# Maturing a Minibinder Against a Bacterial Ig Domain, Mutation by Mutation

The target is a bacterial Ig domain-containing protein from Geobacillus.

Target sequence: MLRALIYCLAPPPPTVNLVSNKSNVVRGKTVPNGTVSIKINAKVYMGRSDAKGLFNIKITTLAAGTRLYVTVTDKYGYTSKERVVIVVDRIPPAPPTVDSITSKSKVITGKAEANATVIAYVGSQKIGSAKADKYGKYTIKITPKKSGTSIKVVAVDGSGNQSVGKIVKVRP

Starting binder design: DEEEREYIKAKIRYIYELAKEFFEKHGAPEDAMKKFDKTYEKLIKYLDEDDGGNEERYEELLDEFDEAMEAALRSALQ

The predicted pose of the binder on its target:
Amino acid sequence: MLRALIYCLAPPPPTVNLVSNKSNVVRGKTVPNGTVSIKINAKVYMGRSDAKGLFNIKITTLAAGTRLYVTVTDKYGYTSKERVVIVVDRIPPAPPTVDSITSKSKVITGKAEANATVIAYVGSQKIGSAKADKYGKYTIKITPKKSGTSIKVVAVDGSGNQSVGKIVKVRP
Amino acid sequence: DEEEREYIKAKIRYIYELAKEFFEKHGAPEDAMKKFDKTYEKLIKYLDEDDGGNEERYEELLDEFDEAMEAALRSALQ
Repeated sequence: MLRALIYCLAPPPPTVNLVSNKSNVVRGKTVPNGTVSIKINAKVYMGRSDAKGLFNIKITTLAAGTRLYVTVTDKYGYTSKERVVIVVDRIPPAPPTVDSITSKSKVITGKAEANATVIAYVGSQKIGSAKADKYGKYTIKITPKKSGTSIKVVAVDGSGNQSVGKIVKVRP
Repeated sequence: DEEEREYIKAKIRYIYELAKEFFEKHGAPEDAMKKFDKTYEKLIKYLDEDDGGNEERYEELLDEFDEAMEAALRSALQ
């Protein structure tokens, strides 16, 4: 009984690596020499696992929250149950804008992605942070900095993705 | 060959996982479960380490795994 079951039992659903909205491939592991199917809405992407069971299937980029249904059909024609994969958000927010800052300024203001956390640095030292409102406006309270100081301002979205920094110099 | 060995390992692991889940849910005795686990570990270790197949040893380990699984099943259904 067991010996027949090894070949006649449908394979386990594939293991699938994290897929993000920056991914253009789906990677994972399943039984060797299987046909891997990825169903996304009305589209199906197909590929094969290698002798070690590894697969790499090209896809178009997908919105975060998109569901992928992944199966494998083994070399004996048996098809696994579905592995459900949800696309995660890995796209960082745009860099914030930063209004002019003088040596008398007690705040840093500007625009960022709505609801992002906006953080200001001098070198590696955090000098303040604030949450942008639903319109993207932010106000960071700071102690005044000397003219010529470089301040870096970044935005962090709700998924933890950090923007490229906007660097500004303090005016006299 | 390597491909066939990988296929067999994947299927034995899956069979073990399904059986283990069933026995835990249906309360197989701890000693039956430990024996089942031990036969699985021996079988998988043999498949990981052997390069050309001692067919008699493989069949022996497969029989031990099968027997331990049947014993745990009977114990869970009492």

Every structure and every verdict on binding here is computed; nothing has been measured in a laboratory.

## Aspartate in place of Glu6, glutamate in place of Asp63

This design puts aspartate in place of Glu6 on the binder's helix 1 and glutamate in place of Asp63 on helix 3. It is expected to be a far weaker binder than the starting design, which remains the best so far. In the start, Glu6 packs against target Pro32 and Asp63 forms a salt bridge with target Arg3. The new side chains have no reliably predicted placement. Both mutations keep the negative charge, so side-chain length may be what matters, though the two changes cannot be separated.

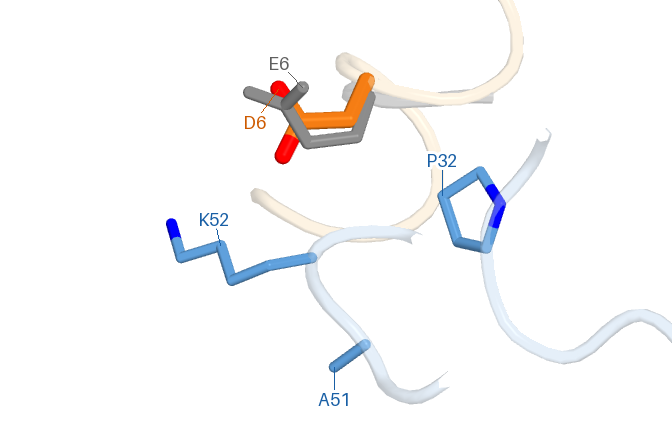
Aspartate in place of binder Glu6, near target Pro32, Ala51 and Lys52; old side chain gray, new one orange, target residues blue. The close-ups each come from a single predicted structure, whose polar contacts are dashed; the description keeps to bonds found in a majority of the models.

## Methionine in place of Ile8 and Ile15

Here methionine stands in place of both Ile8 and Ile15 on helix 1. The design is expected to be a weaker binder, so the starting design is still the one to beat. Ile15 sits among target Leu2, Leu5, Ile6 and Leu9, while Ile8 only grazes Ile6 and Tyr7. The model is unsure where either methionine goes. One inference is that a longer, floppier side chain fills this greasy patch less well than isoleucine.

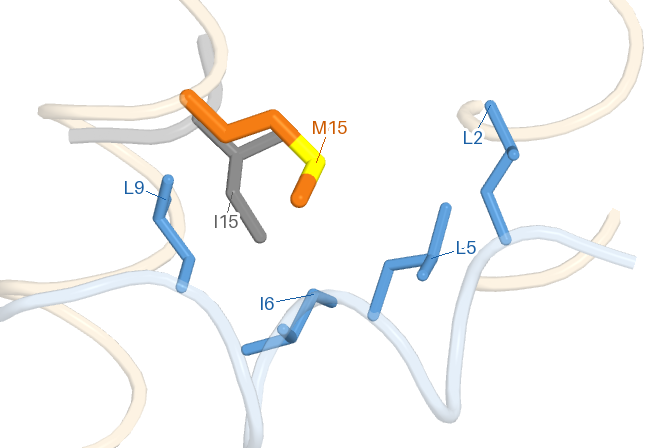
Methionine in place of binder Ile15, with target Leu2, Leu5, Ile6 and Leu9.

## Isoleucine in place of Ala10, histidine in place of Tyr14

Both mutations are on helix 1: isoleucine in place of Ala10 and histidine in place of Tyr14. This design is expected to be a stronger binder and becomes the best design so far. Ala10 has only marginal contact with target Val31; Ile10 packs against both Val31 and Pro12. His14 keeps Tyr14's packing on Leu9 and Pro12 but gives up Pro11. Elsewhere, binder Glu6 gains a salt bridge with target Lys29, while Glu3 stops packing on Asn33. The added nonpolar bulk at position 10 is a plausible source of the gain, but the pair was tested together.

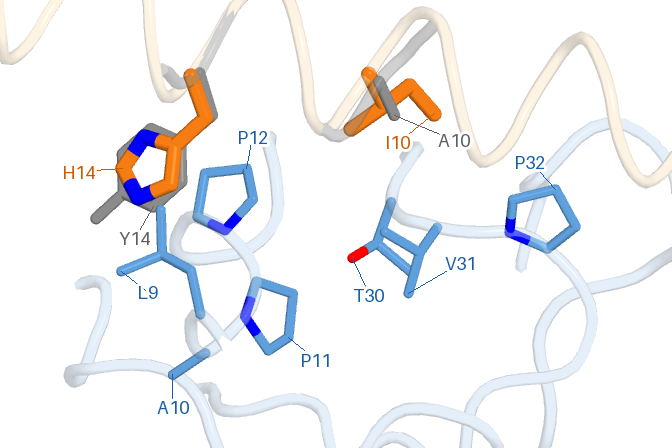
Isoleucine in place of binder Ala10 and histidine in place of Tyr14, around target Leu9, Pro11, Pro12 and Val31.

## Glutamine in place of Tyr7, leucine in place of Phe65

Glutamine takes the place of Tyr7 on helix 1, and leucine the place of Phe65 on helix 3. The result is expected to be a far weaker binder, and the best design so far is unchanged. Tyr7 packs on target Tyr7, Val31, Pro32 and Tyr76 and hydrogen-bonds to Asp74; Gln7 keeps only Val31 and Tyr76. Leu65 still packs on target Leu2, as Phe65 did. Glu4 also loses its hydrogen bond to target Tyr7. Glutamine has no aromatic ring to cover these neighbors, which probably contributes to the loss.

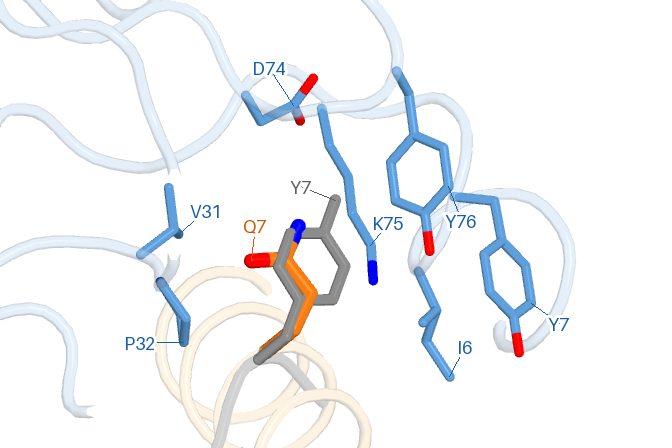
Glutamine in place of binder Tyr7, with target Tyr7, Val31, Pro32, Asp74 and Tyr76.

## Isoleucine in place of Glu6, methionine in place of Asp66

This design has isoleucine in place of Glu6 and methionine in place of Asp66 on helix 3. It is expected to be a far weaker binder, and is not carried forward. Glu6 had paired with target Lys29 and packed on Pro32, while Asp66 packed on Leu2. Neither replacement is placed with confidence. Both mutations remove a negative charge, which may hurt beside a target with basic residues nearby, but the contacts do not show which change is responsible.

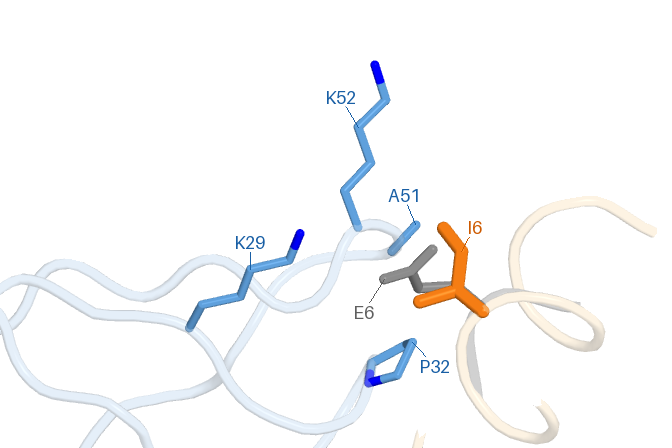
Isoleucine in place of binder Glu6, near target Lys29, Pro32, Ala51 and Lys52.

## Leucine in place of Glu6, phenylalanine in place of Ala19

Position 6 changes again, now to leucine, together with phenylalanine in place of Ala19 farther along helix 1. This design is expected to be a stronger binder and is the new best so far. Leu6 gives up the salt bridge with Lys29 but holds Pro32 and adds packing on Lys52. Ala19 has no lasting contact with the target; Phe19 reaches Leu5. On helix 3, Asp66 gains a hydrogen bond to the backbone of Leu2 and Met69 packs on Leu2, though Leu62 loses Ile6. The extra nonpolar contact likely outweighs the lost charge pair, with credit shared between the mutations.

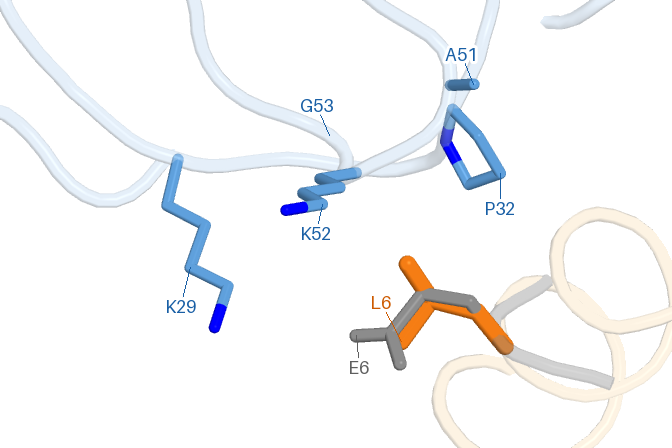
Leucine in place of binder Glu6, with target Lys29, Pro32 and Lys52.

## Arginine in place of Lys11 and Leu62

Arginine goes in place of Lys11 on helix 1 and in place of Leu62 on helix 3. The design is expected to be a far weaker binder; the previous best stands. Lys11 hydrogen-bonds to the backbone of target Ile6 and Leu9, packs on Ile6 and Pro11, and pairs with Asp74. Leu62 packs on Leu2 and Arg3. Neither arginine has a dependable position. A charged side chain at position 62, next to the target's own Arg3, is a likely liability, but position 11 changed too.

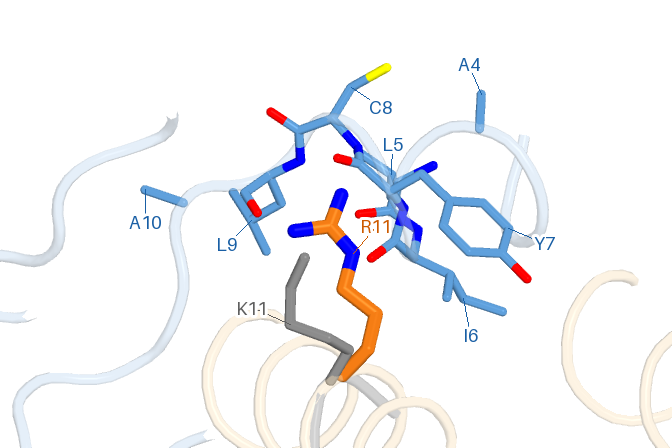
Arginine in place of binder Lys11, laid onto the earlier design's pose, near target Ile6, Leu9 and Ala10.

## Leucine in place of Glu4, alanine in place of Ile12

Two helix 1 residues change: leucine in place of Glu4 and alanine in place of Ile12. This is expected to be a weaker binder, leaving the best design so far as it was. Glu4's salt bridge with target Lys75 disappears, and Leu4 only brushes Tyr7. Ala12 loses Ile12's packing on Ile6. New packing by Ile8 on Ile6 and Glu70 on Met1 does not make up for this. Leucine cannot pair with a lysine and alanine is small, so either loss could matter.

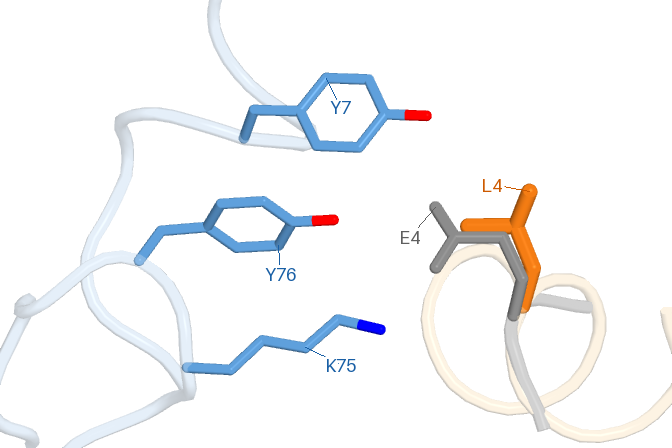
Leucine in place of binder Glu4, with target Tyr7, Lys75 and Tyr76.

## Threonine in place of Ile10, arginine in place of Asp66

Threonine replaces Ile10 on helix 1, and arginine replaces Asp66 on helix 3. The design is expected to be a far weaker binder and is set aside. Ile10 packs on target Pro12 and Val31; Asp66 packs on Leu2 and hydrogen-bonds to its backbone. The model offers no trustworthy placement for the new residues. Threonine is more polar than isoleucine, and arginine reverses Asp66's charge; either could plausibly do harm.

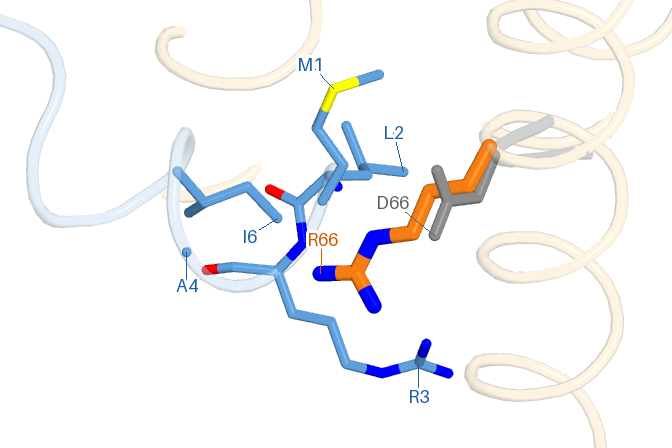
Arginine in place of binder Asp66, laid onto the earlier design's pose, with target Met1, Leu2 and Arg3.

## Methionine in place of Lys11 and Phe65

Methionine appears in place of Lys11 on helix 1 and Phe65 on helix 3. This design is expected to be a stronger binder and becomes the best so far. Met11 loses Lys11's backbone hydrogen bonds and its salt bridge with Asp74, but packs on Ile6, Leu9 and Pro11. Met65 packs on Leu2, just as Phe65 did. Ile8 now packs on Ile6, while His14 lets go of Leu9. Nonpolar packing may offset the lost polar contacts, but the pair does not reveal which mutation helps.

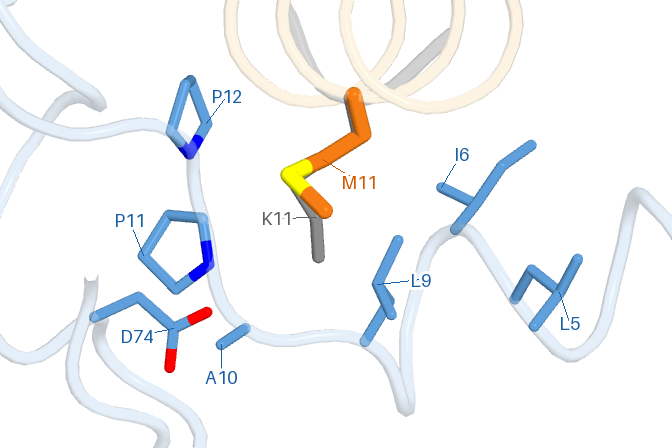
Methionine in place of binder Lys11, with target Ile6, Leu9, Pro11 and Asp74.

## Isoleucine in place of Leu18, methionine in place of Glu49

Isoleucine is placed at Leu18 on helix 1 and methionine at Glu49 on helix 2. Predicted binding is about the same, and the best design so far is kept. Residue 18 barely meets target Leu9 before or after, and residue 49 has no steady contact either way. With so little touching the target, little change is unsurprising.

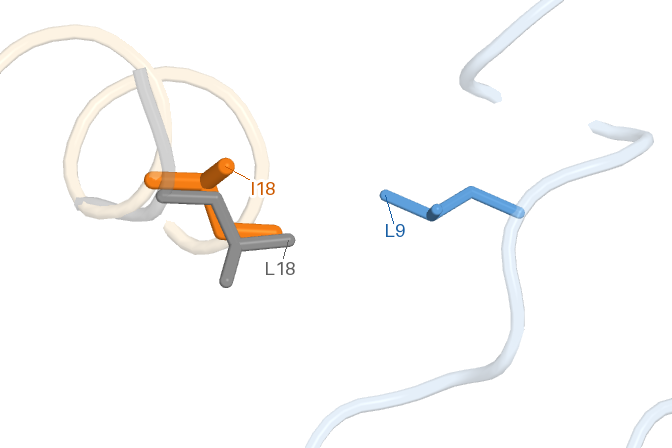
Isoleucine in place of binder Leu18, near target Leu9.

## Glutamate in place of Lys38, methionine in place of Glu49

Both mutations lie on helix 2: glutamate in place of Lys38 and, again, methionine in place of Glu49. The design is expected to bind about as well as the best so far, which is retained. Neither position has a steady target contact with the old or new residue. Even a reversed charge at position 38 seems too remote to matter.

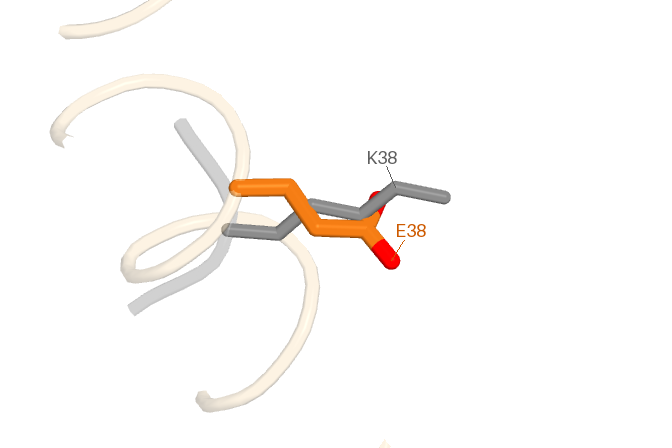
Glutamate in place of binder Lys38, with no target residue close enough to be drawn.

## Tyrosine in place of Glu3, leucine in place of Met11

On helix 1, tyrosine stands in place of Glu3 and leucine in place of Met11. This is expected to be a weaker binder, so the best design so far holds. Glu3 hydrogen-bonds to target Asn33 and packs on Pro32 and Ala51; Tyr3 retains only Pro32. Leu11 keeps Ile6 but loses Leu9 and Pro11, and Glu4's hydrogen bond to Tyr7 goes too. Leucine is nonpolar like methionine but shorter, which may explain its smaller reach.

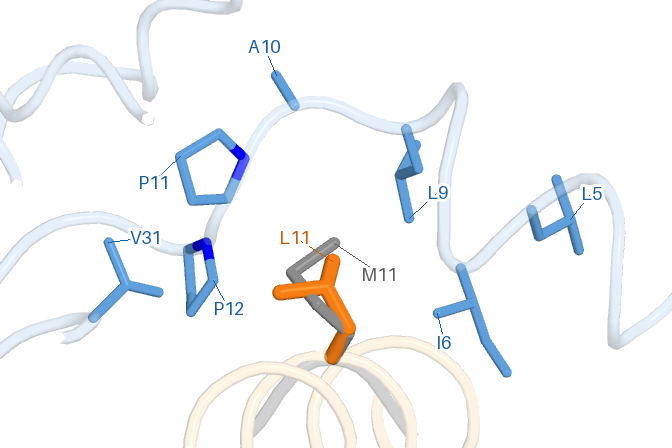
Leucine in place of binder Met11, with target Ile6, Leu9 and Pro11.

## Methionine in place of Ile10, arginine in place of Glu70

Methionine replaces Ile10 on helix 1, and arginine replaces Glu70 on helix 3. Predicted binding is about the same, and the best design so far stays in place. Met10 holds target Val31 but trades Pro12 for Thr30. Arg70 packs on Met1, which Glu70 only just touches. Both residues at position 10 are sizeable and nonpolar, which may be why the swap is tolerated.

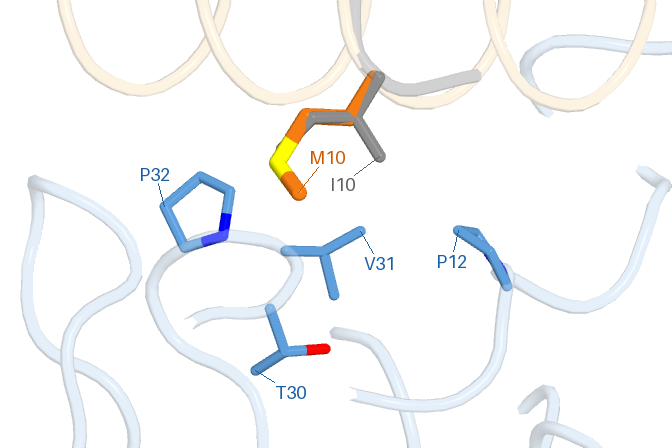
Methionine in place of binder Ile10, with target Pro12, Thr30 and Val31.

## Glycine in place of Tyr7, glutamine in place of Ile15

Glycine takes Tyr7's place and glutamine takes Ile15's, both on helix 1. The design is expected to be a far weaker binder and is not carried forward. Tyr7 packs on target Val31, Pro32, Asp74 and Tyr76 and hydrogen-bonds to Asp74; Ile15 packs on Leu2, Leu5 and Ile6. The new residues are not confidently positioned. Glycine has no side chain to replace the ring, and glutamine brings polarity to a greasy patch, so both probably cost something.

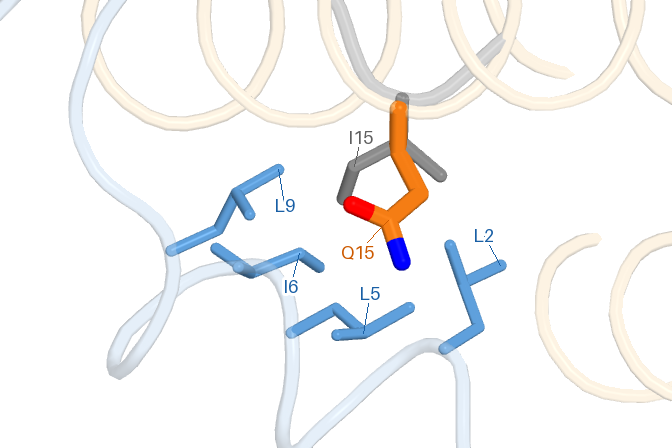
Glutamine in place of binder Ile15, laid onto the earlier design's pose, with target Leu2, Leu5, Ile6 and Leu9.

## Lysine in place of Met11, arginine in place of Glu49

Lysine returns in place of Met11 on helix 1, with arginine in place of Glu49 on helix 2. The design is expected to bind about as well as the best so far, which is not replaced. Lys11 regains hydrogen bonds to the backbone of target Ile6 and Leu9 and packs on Ile6 and Pro11, but loses packing on Leu9. Arg49 makes no steady contact. At position 11, polar contacts and nonpolar packing seem to be near-equal alternatives.

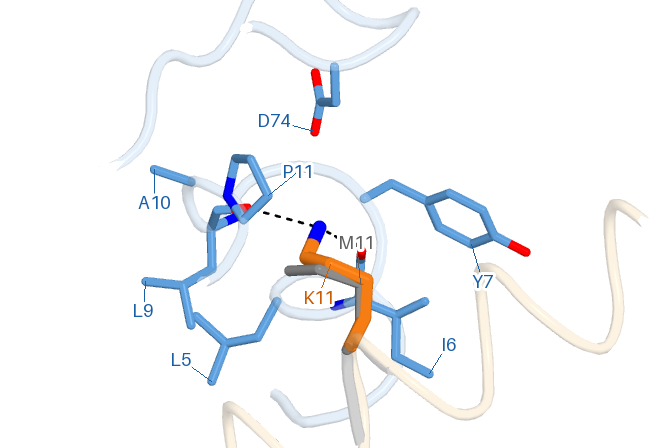
Lysine in place of binder Met11, with target Ile6, Leu9 and Pro11.

## The final design

The overall best is the design that gained Met11 and Met65, which also carries Leu6, Ile10, His14 and Phe19. It is expected to be a far stronger binder than the start.

Final binder design: DEEERLYIKIMIRHIYELFKEFFEKHGAPEDAMKKFDKTYEKLIKYLDEDDGGNEERYEELLDEMDEAMEAALRSALQ

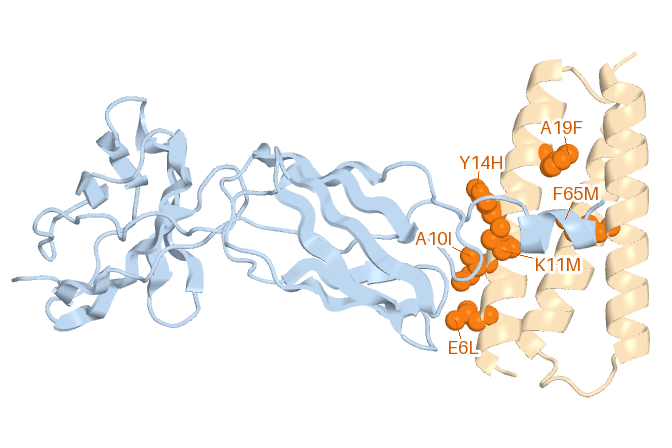
The whole final complex, target pale blue and binder pale orange, with side chains that differ from the start as orange spheres.

## What this target wants from a binder

The predictions favor a helix 1 that presents a mostly nonpolar face. Position 15 should stay isoleucine, set against target Leu2, Leu5 and Ile6; both designs that change it are predicted to be weaker. Position 10 suits a sizeable nonpolar residue, isoleucine or methionine, near Val31. Position 7 favors tyrosine, which combines an aromatic surface with a hydrogen bond to Asp74. At position 6, leucine does well beside Pro32 and Lys52, yet isoleucine appears in a much weaker design, so being nonpolar is not a sufficient rule. Position 11 accepts methionine or lysine.

Acidic residues matter around this core. Glu3 and Glu4 meet Asn33, Tyr7 and Lys75, while Glu59 and Asp63 pair with Arg3 from helix 3. Asp66 hydrogen-bonds to the backbone of Met1 and Leu2 and is best left alone. Leu62 and Met65 add nonpolar contact at Leu2.

What to avoid, as far as paired mutations can show, is polar or missing side chains at positions 7 and 15, arginine at 62 or 66, and loss of the acidic residues at 3 and 4. Changes on helix 2 at positions 38 and 49, away from the target, are predicted to make little difference.